The target is a thioesterase putative domain-containing protein from Cyanobacteriota.

Target sequence: MTSDCTAVEQYLHEHIPISAAMAVTVSAIHPQVILSVPLQPNINHRQTGFGGSISTLAILSAWTFVHIQLQPLPKPYRIVIQDNSVEYLQPVTSDFEARCASPSPETWQRFLKILQRKGKSRIQLAAEVYAVDQLVGTFTGNYVALDIQKA

Starting minibinder sequence: LEKLFVGKSPEEYAKAYLDLAEKYLNGSLELTKSFFKDYDKFSYRFDKGIKKDPSVSDEIKKRYEKLDILQDDEYDKYNGQNKKYDKIVNQ

Predicted complex (target, then binder):
Amino acid sequence: MTSDCTAVEQYLHEHIPISAAMAVTVSAIHPQVILSVPLQPNINHRQTGFGGSISTLAILSAWTFVHIQLQPLPKPYRIVIQDNSVEYLQPVTSDFEARCASPSPETWQRFLKILQRKGKSRIQLAAEVYAVDQLVGTFTGNYVALDIQKA
Amino acid sequence: LEKLFVGKSPEEYAKAYLDLAEKYLNGSLELTKSFFKDYDKFSYRFDKGIKKDPSVSDEIKKRYEKLDILQDDEYDKYNGQNKKYDKIVNQ
Repeated sequence: MTSDCTAVEQYLHEHIPISAAMAVTVSAIHPQVILSVPLQPNINHRQTGFGGSISTLAILSAWTFVHIQLQPLPKPYRIVIQDNSVEYLQPVTSDFEARCASPSPETWQRFLKILQRKGKSRIQLAAEVYAVDQLVGTFTGNYVALDIQKA
Repeated sequence: LEKLFVGKSPEEYAKAYLDLAEKYLNGSLELTKSFFKDYDKFSYRFDKGIKKDPSVSDEIKKRYEKLDILQDDEYDKYNGQNKKYDKIVNQ
């Protein structure tokens, strides 16, 4: 784990405490954001992956992508999820991870320049959840970033 | 679309595109998903290159800036997004 992954992981646990309860680790931030969890704290009553943990991990993966990309900018931004959709494809019987799909350069550039011009912008992001190499879930979410000082 | 602009200067290319995009955004042409995707590609090229080219007039740069804001607003209307954003921001 790189020092950047460790710093992001510590930030998530400190500011989003449920991520610590889920034992989220940041497995990668480049070229793709990958968040991982062990199965044990994330089980349901049938001893498979809890749907809420699967959804939350996917939500956090895309949130983390936006957070990392906006962090070097001089202005503080608040990032909130507006809505999302998750599809659960398979029972999850092992440790699992969410992999955030990077948006196209065109989509990211539009998001960022509108955020800087208007103090708010939206972006749709996608992620996939894997148990080892098996696709077990898909996610799309609409995120809003807000310039805290323009509220 | 690139075929239509082969051999044009950055100024001529940008002017031609902005003239067309304006017709979509002012309601003279019907807005489509393909227009918005195509506009994003133009906008990326503009911001990365044309905007920084000293041969491109300030008039074209100012036209682009205004139209780009309008495009963002029209995209939100087209997808029904504005009311959701206002609700989140105002809470």

All structures and binding effects described here are computed predictions, not measurements.

## Trial 1: D68->A

Binder D68, on helix 3, forms salt bridges with target K113 and R117. D68->A is predicted to destabilize the complex, so the starting design stays. The variant cannot be placed on the target with confidence, probably because alanine removes a negative charge that serves two basic side chains at once.

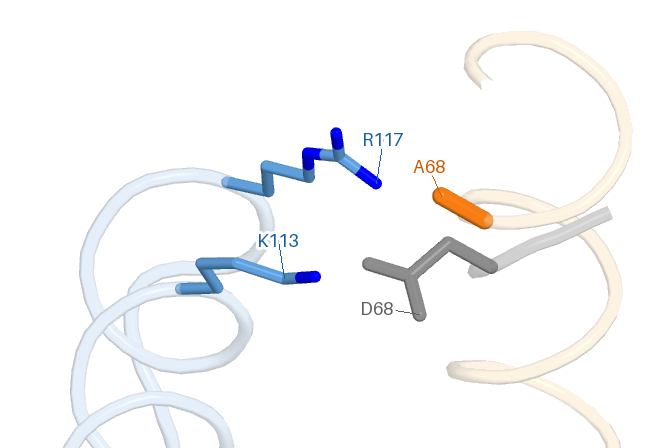
D68->A, with the old side chain in gray, the new one in orange and target K113 and R117 in blue. Here and below, any dashes link polar atoms that lie close in one sampled model; the text goes by what most predictions agree on, which may be fewer bonds.

## Trial 2: Y44->T + I88->N

Binder Y44, on helix 2, lies against target P105, E106 and Q109, while I88, on helix 4, rests on target Q82. Together, the substitutions are predicted to destabilize the complex, and no reliable binding arrangement emerges. Threonine is much smaller than tyrosine and asparagine more polar than isoleucine, so packing could suffer at either site.

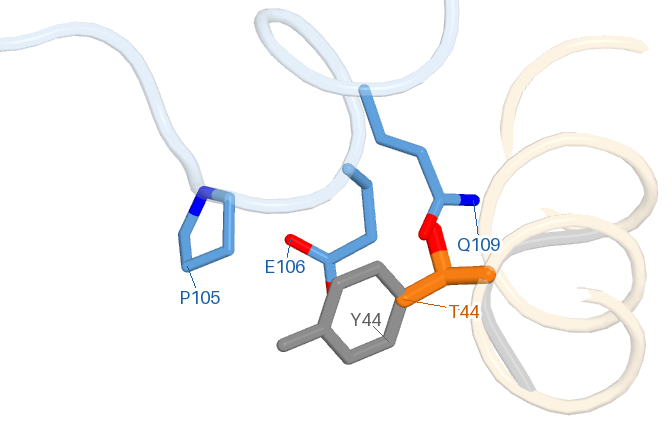
Y44->T overlaid on the earlier pose, beside target P105, E106 and Q109.

## Trial 3: D47->L + K84->A

On binder helix 2, D47 hydrogen-bonds to target Q109 and forms a salt bridge with target K113. Binder K84, on helix 4, only grazes target Q82. The prediction is a destabilized complex, with uncertain geometry. Leucine can make neither of the aspartate's polar interactions, a plausible cause, although the lysine's removal may contribute.

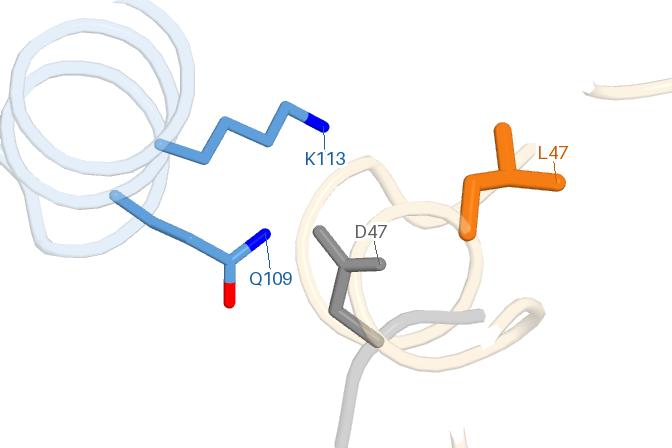
D47->L superimposed on the earlier pose, with target Q109 and K113.

## Trial 4: S43->G

Binder S43, on helix 2, makes a hydrogen bond to target K113. Glycine here is predicted to destabilize the complex and leaves the binder's placement unresolved. Two costs are plausible: glycine has no hydroxyl to offer, and its flexible backbone tends to weaken a helix.

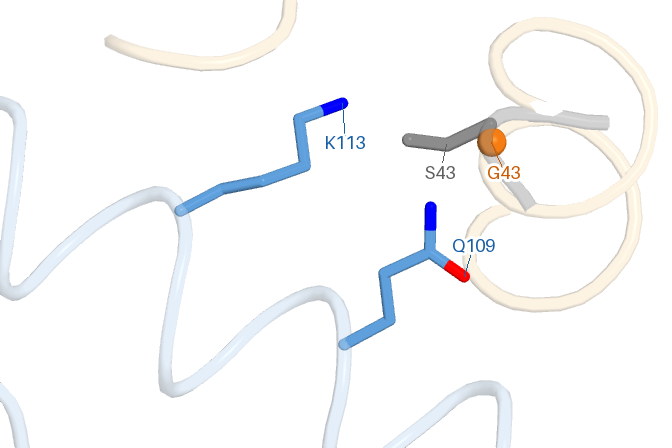
S43->G near target Q109 and K113.

## Trial 5: Y75->D

Binder Y75, on helix 3, makes only glancing contact with target R110. Y75->D is predicted to destabilize the complex, and the variant has no dependable pose. So faint a contact explains little. Perhaps the ring supports the binder's own packing, or aspartate suits the helix poorly; either way, adding an acid near an arginine is not automatically helpful.

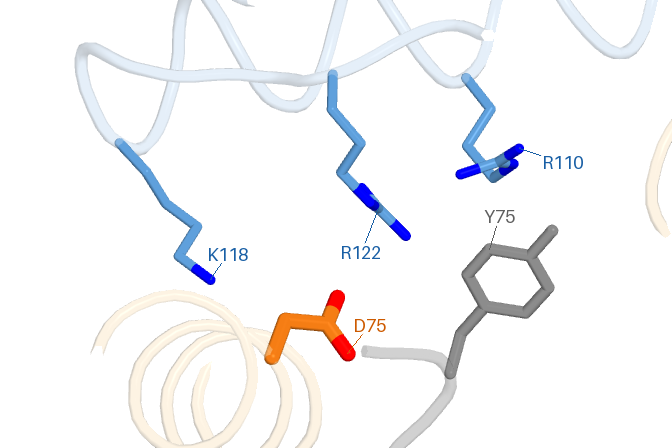
Y75->D laid onto the earlier pose, with target R110, K118 and R122.

## Trial 6: Y75->D + Y85->N

The same replacement of binder Y75 now comes with one at Y85, which packs from helix 4 against target R122 and V144. This pair is predicted to destabilize the complex, and its contacts cannot be assigned reliably. Asparagine probably covers those strand residues less well than a ring, but Y75->D is already unfavorable alone, so the cost of Y85->N remains unclear.

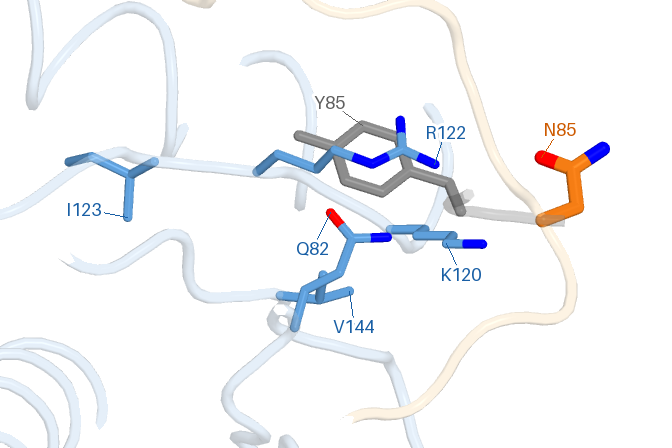
Y85->N among target Q82, K120, R122, I123 and V144.

## Trial 7: F5->Y + V89->E

Binder F5 sits in a loop without lasting target contact, and V89, on helix 4, brushes target K120 and L146. The substitutions are predicted to stabilize the complex, and both enter the best design so far. Neither new residue touches the target steadily in this model, so contacts do not explain the gain. Glutamate may complement the nearby positive charge from a distance.

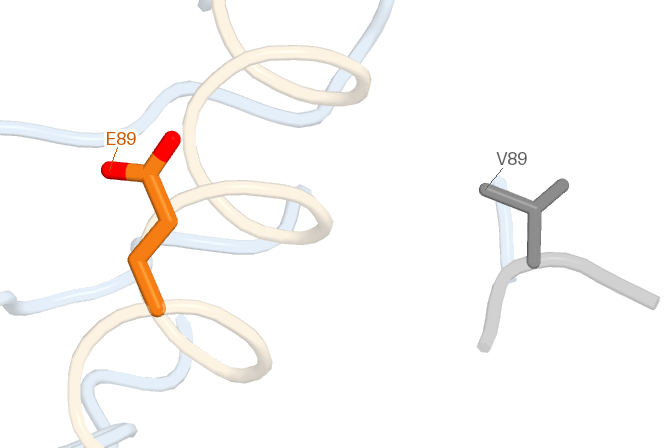
V89->E with the old binder laid onto the new pose and no target residue close enough to draw.

## Trial 8: D47->M + D76->S

Binder D47 packs against and hydrogen-bonds to target Q109, and pairs with target K113. On binder helix 3, D76 forms a salt bridge with target K118. Replacing both is predicted to destabilize the complex strongly, leaving no trustworthy pose. Methionine and serine are neutral, so the likely cost is lost charge pairing, in unknown proportions at the two lysines.

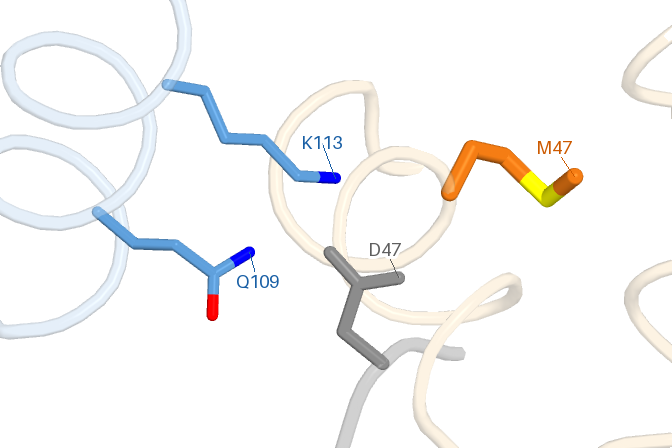
D47->M overlaid on the earlier pose, near target Q109 and K113.

## Trial 9: K41->R + D73->L

Binder K41, on helix 2, leans on target E106, and D73, on helix 3, forms a salt bridge with target K118. A large destabilization is predicted, and the binding geometry becomes uncertain. Arginine preserves a charge whereas leucine erases one, which makes D73->L the likelier cause without isolating it.

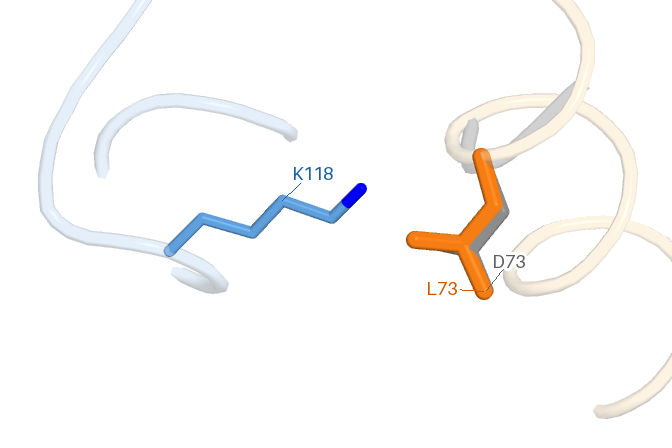
D73->L placed on the earlier pose, beside target K118.

## Trial 10: Y64->F + D73->E

On binder helix 3, Y64 hydrogen-bonds to target K113 and D73 pairs with target K118. These substitutions are predicted to destabilize the complex sharply, with no convincing placement of the binder. Both are conservative, yet phenylalanine lacks the hydrogen-bonding hydroxyl and glutamate holds its charge one carbon farther out. Either could upset a closely fitted polar contact.

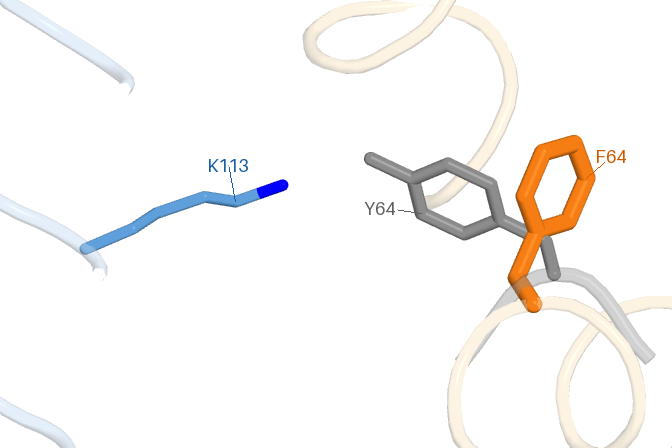
Y64->F superimposed on the earlier pose, with target K113.

## Trial 11: E11->F + Q81->N

Neither binder E11, on helix 1, nor Q81, on helix 4, has a persistent target contact. The combination is predicted to stabilize the complex and becomes the best design so far.

Binder N81 now hydrogen-bonds to target R122, while F11 makes no steady contact. Elsewhere, binder Q71 gains a hydrogen bond to target R110, and binder K84 gains packing and a backbone hydrogen bond with target Q82. The shorter amide may seat helix 4 better, though an indirect effect of F11 is possible.

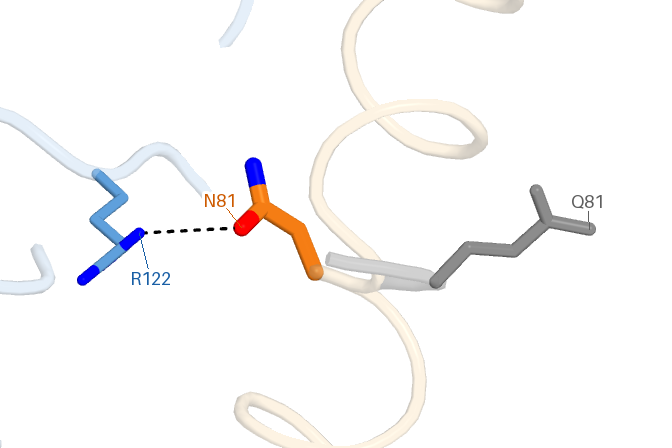
Q81->N beside target R122, with the old binder laid onto the new pose.

## Trial 12: Y44->T + Y85->E

Binder Y44 covers target P105, E106 and Q109. Binder Y85 lies across target K120, S121, R122 and V144 and hydrogen-bonds to the backbone of R122. Exchanging both tyrosines is predicted to destabilize the complex greatly, and no clear binding mode remains. The likely problem is lost aromatic packing, which a negative charge near basic residues does not appear to replace.

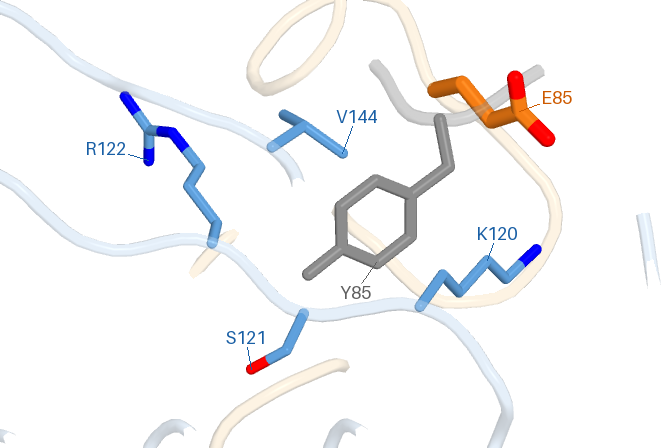
Y85->E overlaid on the earlier pose, with target K120, S121, R122 and V144.

## Trial 13: D72->E + D73->E

Binder D72, on helix 3, forms salt bridges with target R110 and R117 and touches target I114. Its neighbor D73 pairs with target K118. Lengthening both acids is predicted to destabilize the complex.

Binder E72 packs against target I114 and R117 but bridges only to R117, and E73 has no steady partner. Binder Y75 gains packing on target R110, but binder S43 and D68 lose their bonds to that arginine, and binder D40 loses contact with target E106. Since charge is unchanged, side-chain reach probably matters here.

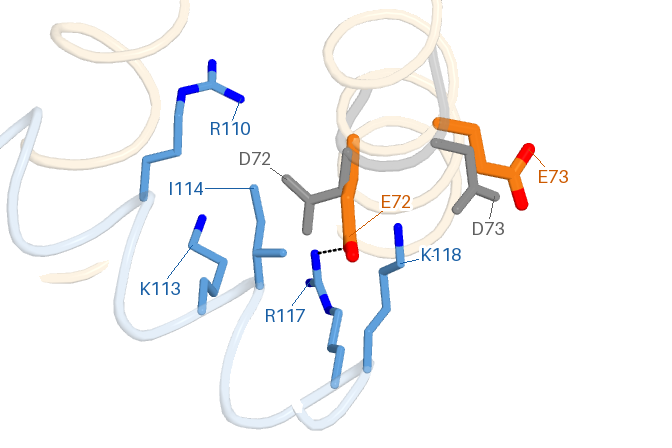
D72->E + D73->E facing target R110, K113, I114, R117 and K118.

## Trial 14: D72->E + Y85->E

Binder D72 links target R110 and R117 beside I114, while binder Y85 spans target K120 to R122 and V144. Glutamate at both positions is predicted to destabilize the complex severely.

Target R110 again loses its bonds to binder positions 43, 68 and 72 while gaining packing from Y75. Binder E85 trades the tyrosine's packing and hydrogen bond for a salt bridge with target K120, and binder N81 gains a backbone hydrogen bond with target R122. The larger penalty than in trial 13, which shares D72->E, suggests that this salt bridge is a poor exchange for the ring.

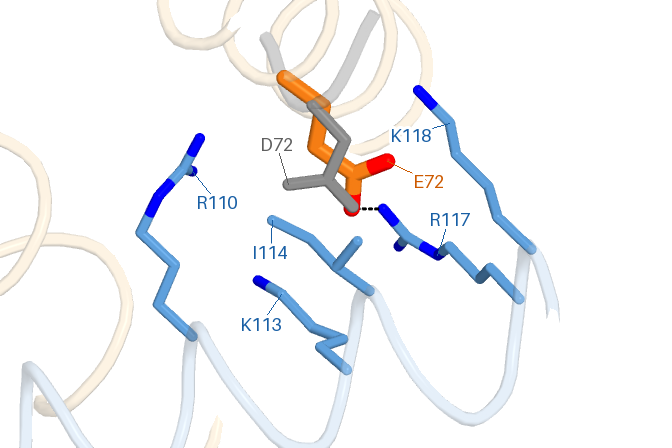
D72->E with target R110, K113, I114, R117 and K118.

## Trial 15: D40->N + Y75->F

Binder D40, on helix 2, contacts target E106 and R110 and forms a salt bridge with the latter. Binder Y75 just reaches target I114. The pair is predicted to stabilize the complex, and both substitutions are carried forward.

N40 packs against and hydrogen-bonds to target R110, and F75 settles onto target R110 and I114. Binder Q71 and D72 gain packing on target R110 and R117, respectively, and binder K84 no longer sits close to the like charge of target R122. However, binder D76 loses its bridge to target K118, and binder Y85 its packing on target K120. The amide may avoid repelling target E106, and the less polar ring may suit I114, but their contributions cannot be separated.

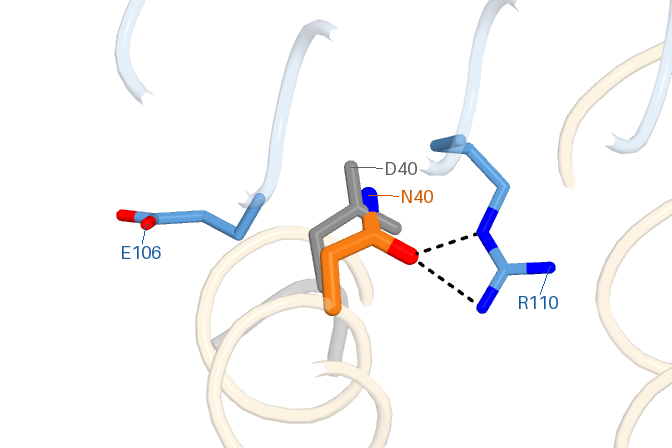
D40->N beside target E106 and R110.

## Trial 16: D72->P + D73->G

Binder D72 bridges target R110 and R117 and packs against I114 and R117, while binder D73 pairs with target K118. Strong destabilization is predicted for this variant, which finds no well-defined pose. Both charges disappear, and proline and glycine are poor helix formers, so helix 3 itself may be disrupted.

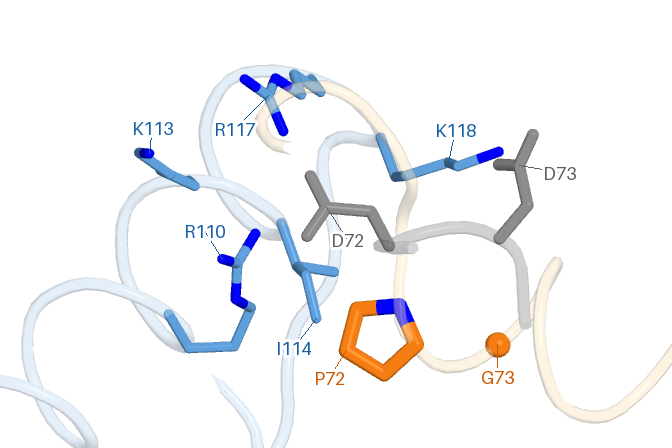
D72->P + D73->G laid onto the earlier pose, with target R110, K113, I114, R117 and K118.

## Trial 17: N79->E

Binder N79, on helix 3, has only marginal contact with target R122. N79->E is predicted to stabilize the complex and joins the best design so far.

E79 itself has no steady target partner. Binder E65 and D76 gain salt bridges with target R117 and K118, respectively. Packing on target R117 shifts from binder D72 to D68, and binder F75 loses its packing on target R110. The benefit appears indirect, perhaps through greater overall attraction to this basic surface.

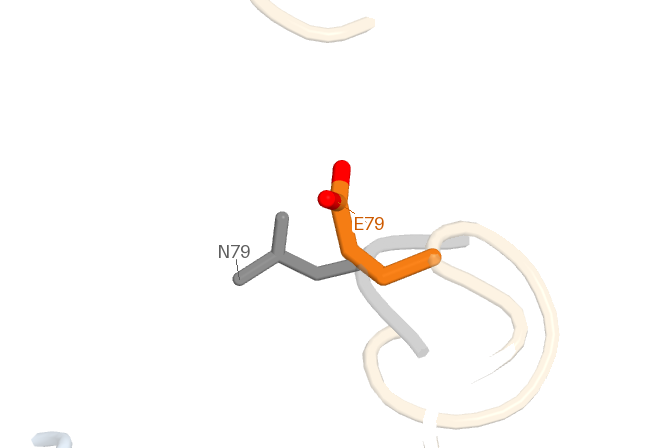
N79->E, with no target residue near enough to be drawn.

## Trial 18: S43->N + Y85->E

Binder S43 hydrogen-bonds to target Q109, R110 and K113. Binder Y85 rests on target K120, S121, R122 and V144 and bonds to the R122 backbone. The substitutions are predicted to destabilize the complex heavily and are not kept. No reliable pose shows why, but asparagine may crowd the serine's site, and the ring at position 85 is lost again.

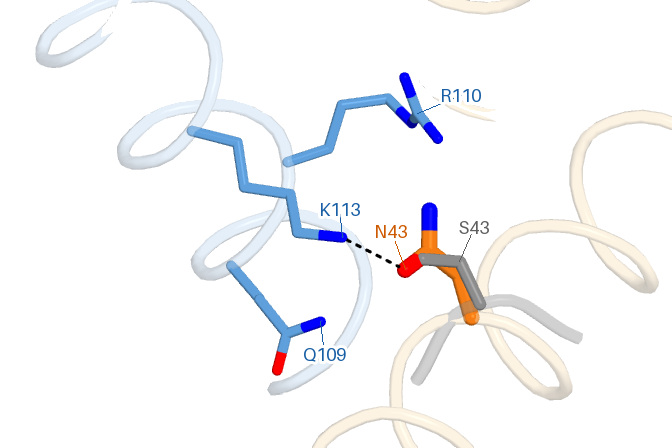
S43->N near target Q109, R110 and K113.

## What the predictions favor

The overall best design comes from trial 17 and carries F5->Y + E11->F + D40->N + Y75->F + N79->E + Q81->N + V89->E. Its interface is modelled with confidence, and its complex is predicted to be far more stable than the starting one.

Final sequence: LEKLYVGKSPFEYAKAYLDLAEKYLNGSLELTKSFFKDYNKFSYRFDKGIKKDPSVSDEIKKRYEKLDILQDDEFDKYEGNNKKYDKIENQ

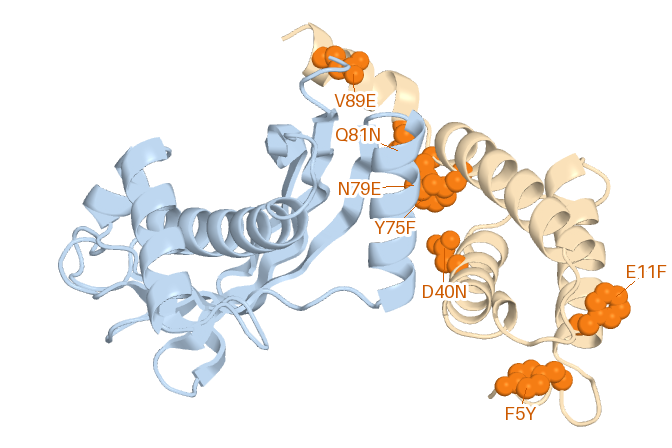
The final complex, with the target in pale blue, the binder in pale orange and side chains that differ from the start as orange spheres.

Against the target's basic helical face of R110, K113, R117 and K118, the predictions favor aspartates at binder positions 47, 68, 72, 73 and 76, supported by E65. Neutral hydrogen-bonding groups at binder N40, S43, Y64 and Q71 complete this network. Of all these, only D68 and S43 are tested singly.

Around the charges, the predictions favor packing by large side chains: binder Y44 on target P105, E106 and Q109, binder F75 on target I114, and binder Y85 and I88 on the target strands around Q82, R122 and V144. Peripheral acids also appear welcome, as with binder E79 and E89, the latter pairing with target K120 in the final model.

The predictions disfavor variants that neutralize or lengthen the central aspartates, replace interface rings with smaller polar or acidic side chains, or put glycine or proline into the contacting helices. They favor adding negative charge at the edge of the site while keeping its short acids, hydrogen bonds and aromatic packing in place.